# Exploring a minibinder against Streptomyces acylphosphatase

Target, Streptomyces acylphosphatase: MYRKRVIVSGAVQGVFFRDTCRATAAAQGVHGWVRNLPDSSVEAVFEGETGAVEQLVDWAHEGPPTAGVEHVEVYGEEPEGLDGFEIRETPPSGLSSDPSSGPPPGPDSAPLSGPQSGPPPGPSSAPPPDQDVPGASGGPSGP

Starting minibinder: SDEELEEAAKELGVSKEEVEKVLNNEKGEETLLILAKYYAEEVGDERKIRAIKYILEKWRAKRQ

In silico complex, binder last:
Amino acid sequence: MYRKRVIVSGAVQGVFFRDTCRATAAAQGVHGWVRNLPDSSVEAVFEGETGAVEQLVDWAHEGPPTAGVEHVEVYGEEPEGLDGFEIRETPPSGLSSDPSSGPPPGPDSAPLSGPQSGPPPGPSSAPPPDQDVPGASGGPSGP
Amino acid sequence: SDEELEEAAKELGVSKEEVEKVLNNEKGEETLLILAKYYAEEVGDERKIRAIKYILEKWRAKRQ
């Protein structure tokens, strides 16, 4: 089982890319999904036999006859056991499929490379300050 | 015709703008034939086949 993710850029929306991608994947027994992204690119995940998945990745560099593909980014991923091939909804703007969008490398298990990468999650006010004085966390902020 | 084009787009789950772009693309026929084959041979969805054939007819008519 083999899995690739592609991000396809160019004149790739409004050219039936997603529909022909599904048709091509079905013909080769490849599982996964495809969707438009808000930045005008197309994202797809192909999962299946190695040769078949690589054929879909190769196809994505051309797309349907109506497409003008300019660039394809290819990422290797762990298979998840997808079954079938579907067209998915466009995600909200700002949520791109970034290679780092998976779970973070484990803030608890991995040292930070740069201190400023700061984990940030916390609104600053979380409890770093004092611990002995429950009423004085930052003190001045009334209840 | 605009209404019929919009209905065909809706049947295929695409926007009217996408259909219009295909109609203006010199390779639109090839792409539409790929989809017609898929829906006829792999899915058997008669409504989608009909929608694609309508768009094909319009693509061909623009080339008179």

However believable they seem, the structures and binding effects described here are computed predictions, not measurements.

## Around target T66

Binder T31, in helix 3, rests against target F16 and T66 and hydrogen-bonds to T66's backbone and side chain. Is the T31→Y variant worse at binding than the running best, the starting design?

Prediction: Yes, far worse. No reliable bound arrangement emerges. Tyrosine is probably too large for this spot and cannot reproduce threonine's short-range hydrogen bonds.

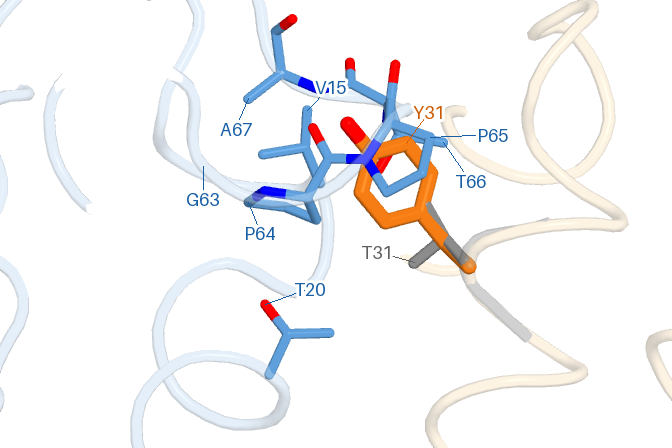
T31→Y overlaid on the earlier pose, with the old side chain gray, the new one orange, and target residues including P65 and T66 blue. These views use one predicted model apiece and draw its polar contacts as dashes; the text goes by what most predictions agree on, which may be fewer bonds.

E18→T + V19→A + T31→V + L35→Y also alters that threonine. Binder E18 touches target G14 and salt-bridges to target R18, binder V19 grazes target F16, and binder L35 lies against target F16, D19 and T20. Is this variant a tighter or looser binder than the running best?

Prediction: Much looser. The binder's placement becomes uncertain. Losing the threonine hydroxyl or the salt bridge could contribute, but the effects cannot be separated.

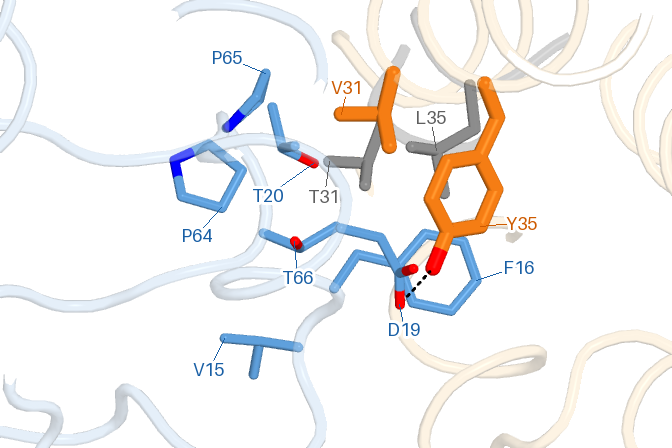
T31→V + L35→Y near target F16, D19, T20 and T66.

Binder G28, early in helix 3, only brushes target T66. Does G28→N compromise binding?

Prediction: Yes, severely. No convincing complex results, perhaps because there is little room here for a side chain.

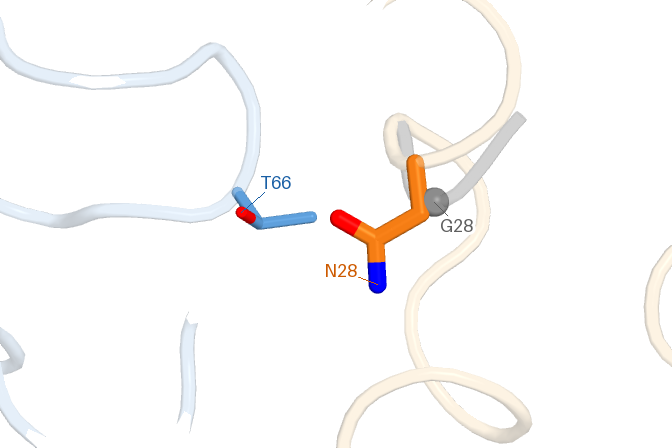
G28→N overlaid on the earlier pose beside target T66.

Binder N25, in a loop, leans on target T66 and hydrogen-bonds to its backbone. Is the N25→S variant worse at binding than the running best?

Prediction: Yes, worse. The binder shifts, and serine hardly reaches target T66. It is probably too short to cover that residue well.

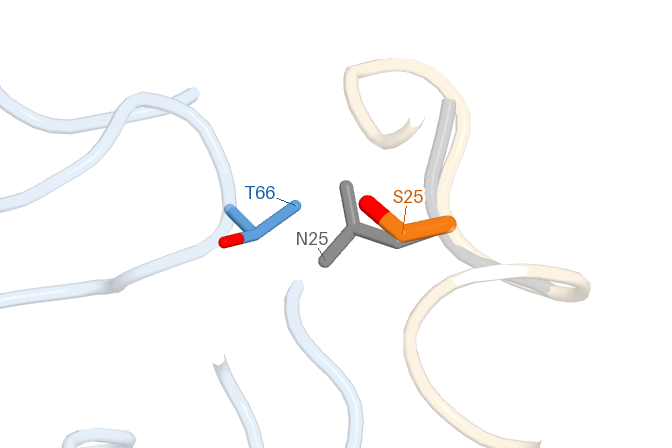
N25→S beside target T66, with the old binder overlaid on the new pose.

## Along target G14, V15 and F16

E18→L + V22→H + G28→A + L35→Y replaces the binder's partner for target R18, two residues lying against target F16, and the glycine near target T66. Relative to the running best, is binding tighter or looser?

Prediction: Far looser. The new contacts cannot be assigned with confidence. Crowding from three enlarged residues is plausible, as is a cost from the lost charge.

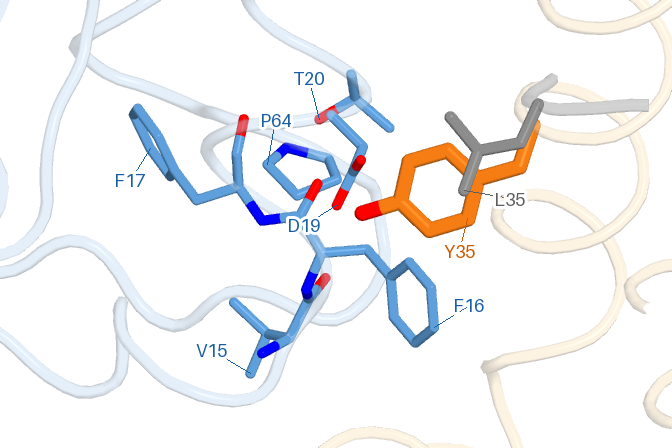
L35→Y overlaid on the earlier pose near target F16, D19 and T20.

Binder K21, in helix 2, makes only glancing contact with target Q13 and G14. Does K21→F compromise binding?

Prediction: No, it is a large improvement, and becomes the running best. Phenylalanine settles against target V15 and T66, likely supplying nonpolar contact that the flexible, charged lysine does not. As the binder shifts, its E18, I34 and Y38 gain contact with target F16, T20 and R22, respectively, while its N25 loses the hydrogen bond to target T66.

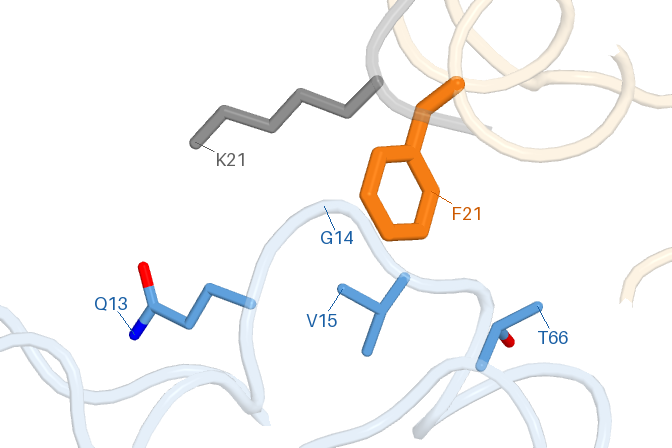
K21→F with target Q13, G14, V15 and T66.

Consider E18→R + N25→H + E30→Y + I34→V. Binder E18 now touches target G14 and F16, close to the similarly charged target D19. Binder N25 meets target T66, while binder E30 and I34 share target P65. Is this variant worse at binding than the running best?

Prediction: Yes, much worse. No dependable arrangement is found. Arginine might suit target D19 yet repel target R18, though any of the four changes could be responsible.

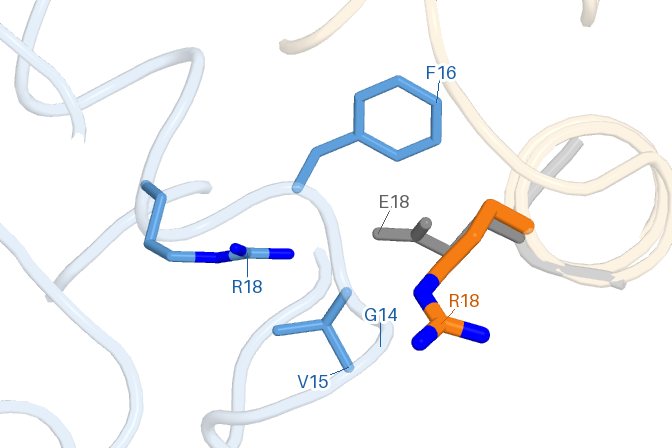
E18→R overlaid on the earlier pose near target G14, F16 and R18.

Binder F21 spans target V15 and T66. Is the F21→M variant a tighter or looser binder than the running best?

Prediction: Far looser. The binder moves, methionine touches target G14 instead, and binder I34 leaves target T20. Hydrophobicity alone seems insufficient, so the ring's broad, rigid shape probably matters.

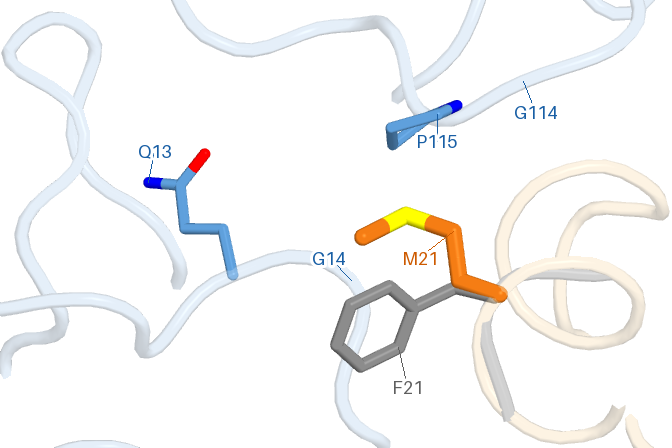
F21→M near target Q13, G14, G114 and P115, with the old binder overlaid on the new pose.

## Target F16 and the adjoining helix

V14→R + Y38→Q + Y39→W + E42→A alters a binder loop valine touching target F16, plus three helix 3 residues. Binder Y38 hydrogen-bonds to target R22 and lies along target R22, A23 and A26. Binder Y39 grazes target R22, and binder E42 meets target A26. Do these changes compromise binding?

Prediction: Yes, greatly, despite new interactions. Binder R14 keeps target F16 and salt-bridges to target D19, but approaches the positive target R18. Binder Q38 touches target A23 and hydrogen-bonds to target T24, while binder W39 rests on target R22. The binder shifts, and its positions 38 and 42 both lose target A26. Lost packing and repulsion may outweigh the gains.

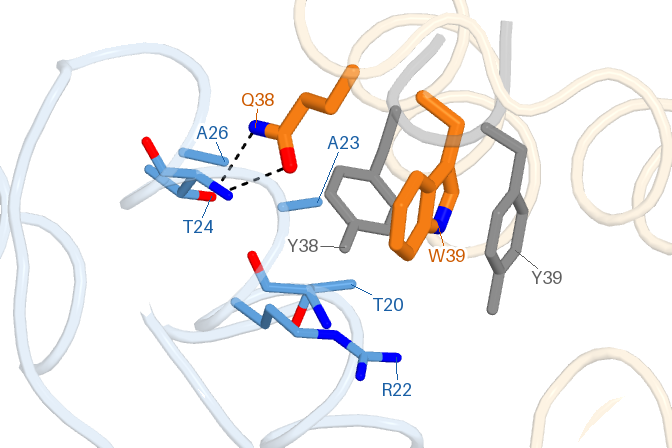
Y38→Q + Y39→W near target R22, A23, T24 and A26.

Binder V19, in helix 2, scarcely reaches target F16. Is the V19→F variant worse at binding than the running best?

Prediction: Yes, worse. The larger ring finds no lasting target contact, and the binder shifts. Binder E18 is no longer close to target D19, which ought to help, so the contacts do not readily explain the loss.

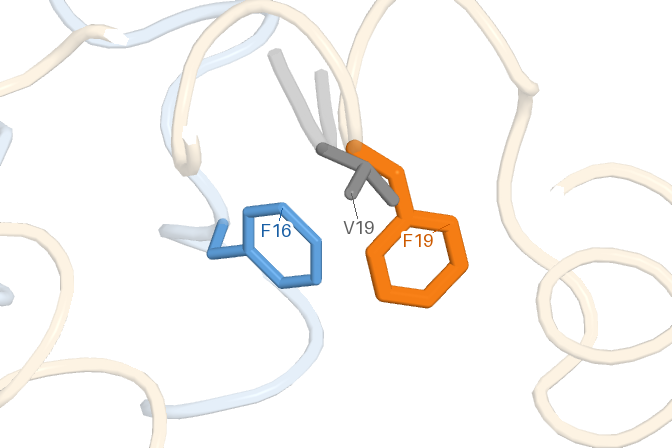
V19→F with target F16.

## Facing target P65 and T66

K27→E + E30→D + I34→E + L35→Y replaces three binder residues touching target P65, along with the leucine against target F16, D19 and T20. Is binding tighter or looser than with the running best?

Prediction: Much looser. The binder has no well-defined position. Carboxylates probably make poor partners for proline's nonpolar ring. L35→Y is also suspect, recurring in poorly predicted variants, but always alongside other changes.

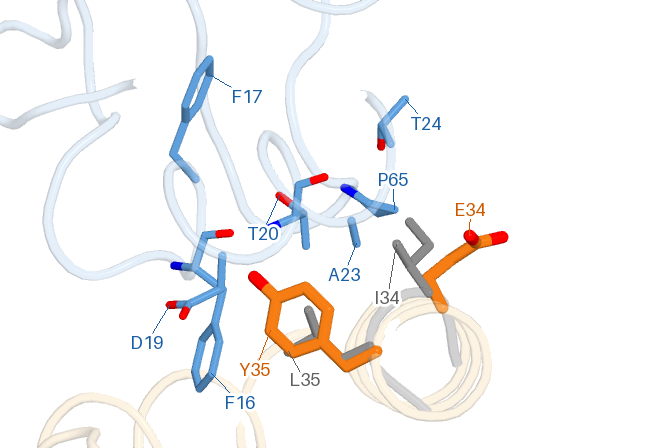
I34→E + L35→Y overlaid on the earlier pose near target F16, D19, T20 and P65.

Binder N25 still touches target T66, now without a hydrogen bond. Does N25→H alone compromise binding?

Prediction: No, it is an improvement, and joins F21 in the running best. The binder adjusts, with histidine still against target T66. Its ring may cover that residue better than asparagine or serine does. The earlier combination containing N25→H thus concealed a useful change.

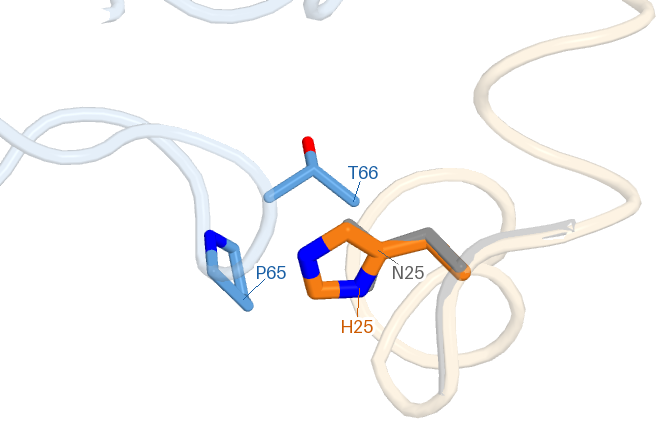
N25→H near target P65 and T66, with the old binder overlaid on the new pose.

## Binder helix 2 and the interface margins

Binder K37, in helix 3, has no consistent target contact. Is the K37→R variant worse at binding than the running best?

Prediction: No, they are comparable, and the change is not kept. Although the binder shifts, arginine preserves the charge and likewise finds no steady partner.

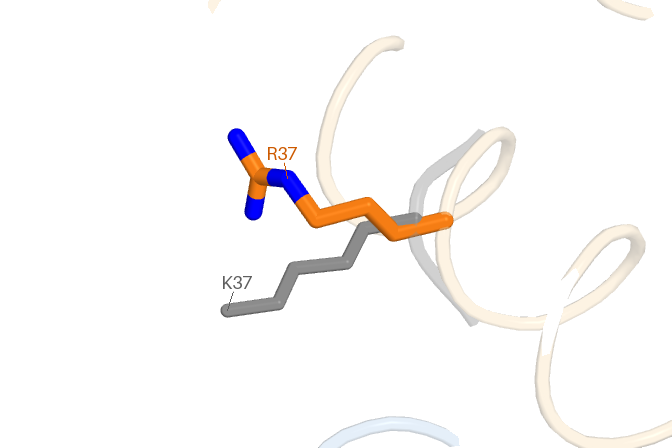
K37→R, with no target residue close enough to show.

In L12→Q + E18→L + V22→T + H25→N, binder L12 brushes target D19, and binder V22 and H25 touch target F16 and T66, respectively. Binder E18 now hydrogen-bonds to the target F16 backbone and salt-bridges to target R18. Is this variant a tighter or looser binder than the running best?

Prediction: Far looser. In the shifted complex, binder L18 lies against target G14, V15 and F16 without those polar bonds. Binder Q12 has no stable contact, while binder positions 22 and 25 keep their partners. Losing the glutamate and undoing the histidine are both plausible costs.

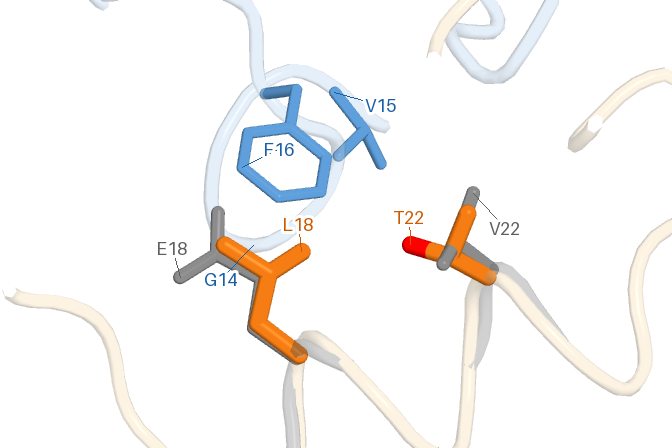
E18→L + V22→T near target G14, V15 and F16, with the old binder overlaid on the new pose.

E17→Q + V22→L + H25→T + E30→I alters one binder residue without regular target contact and three touching target F16, T66 and P65, respectively. Does it compromise binding?

Prediction: Yes, substantially. Those three contacts persist, but the binder moves and its T31 loses the hydrogen bond to the target T66 backbone. Reshaped neighbours may displace this threonine, though no single change can be blamed.

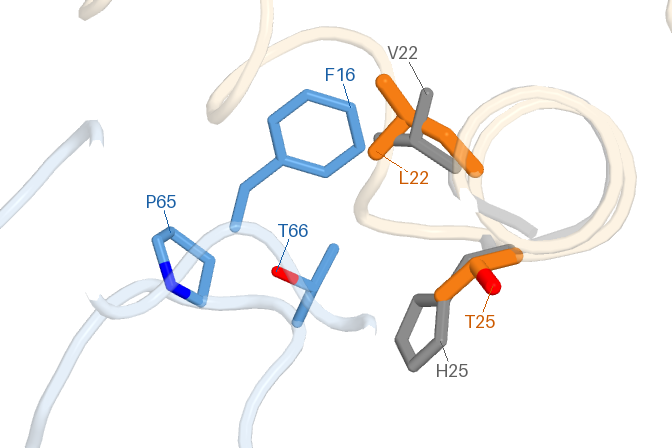
V22→L + H25→T with target F16, P65 and T66.

Binder E57, in helix 4, makes no sustained contact with the target. Is the E57→A variant worse at binding than the running best?

Prediction: No, they are about equal, probably because alanine does not engage the target either. The running best keeps E57.

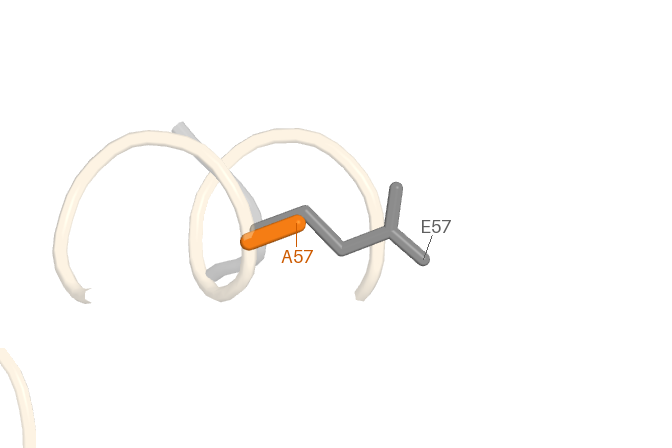
E57→A, with no target residue near enough to draw.

Binder V22 sits against target F16. Is the V22→T variant a tighter or looser binder than the running best?

Prediction: Neither; expected affinity is about the same, and valine stays. Threonine retains the contact, likely thanks to its similar branched shape. Binder E18 gains a hydrogen bond to the target V15 backbone, while binder F21 leaves target T66.

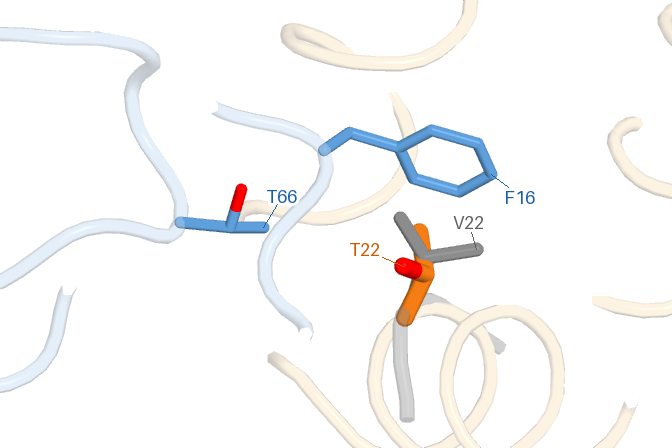
V22→T with target F16 and T66.

In V22→T + K37→R + E42→I + K53→L, binder V22 touches target F16 and binder E42 touches target A26, while neither lysine engages the target steadily. Does this combination compromise binding?

Prediction: No, it is an improvement, and all four changes are kept. Binder I42 reaches target A26 and A27, whereas binder R37 and L53 find no lasting partner. The contact changes seen with V22→T alone recur. Isoleucine against two alanines is an appealing explanation, since V22→T and K37→R are each neutral alone, but K53→L or a joint effect cannot be excluded.

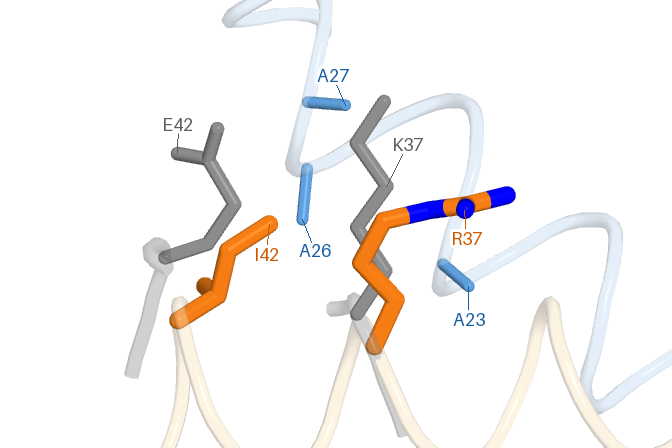
E42→I + K37→R with target A23, A26 and A27.

## The whole interface

The overall best carries K21→F + V22→T + N25→H + K37→R + E42→I + K53→L. Its interface is modelled with confidence, and it is predicted to bind far better than the start.

Final sequence: SDEELEEAAKELGVSKEEVEFTLNHEKGEETLLILARYYAEIVGDERKIRAILYILEKWRAKRQ

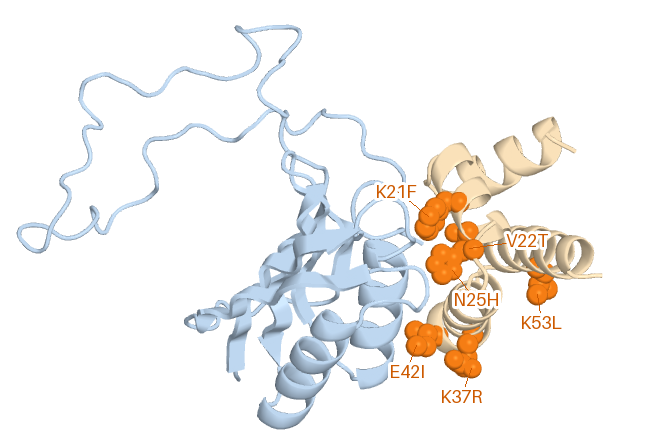
The final complex, with the target pale blue, the binder pale orange, and side chains that differ from the start as orange spheres.

Along target G14 to F16, the predictions favor an aromatic ring at binder position 21, against target V15, and a small branched residue at binder position 22, against target F16. They also support keeping binder E18, which hydrogen-bonds to this stretch of backbone, although it is only ever replaced in combinations.

At target P65 and T66, they favor histidine at binder position 25, glycine at 28 and a hydrogen-bonding threonine at 31. Along the target helix, the favored design offers aliphatic side chains at binder positions 34, 35 and 42, and tyrosines at 38 and 39 that hydrogen-bond to target R22, though none of these is tested alone.

The predictions discourage added bulk at binder positions 19, 28 and 31, a flexible chain at 21, a short one at 25 and, less certainly, tyrosine at 35 or extra acidic residues facing target P65.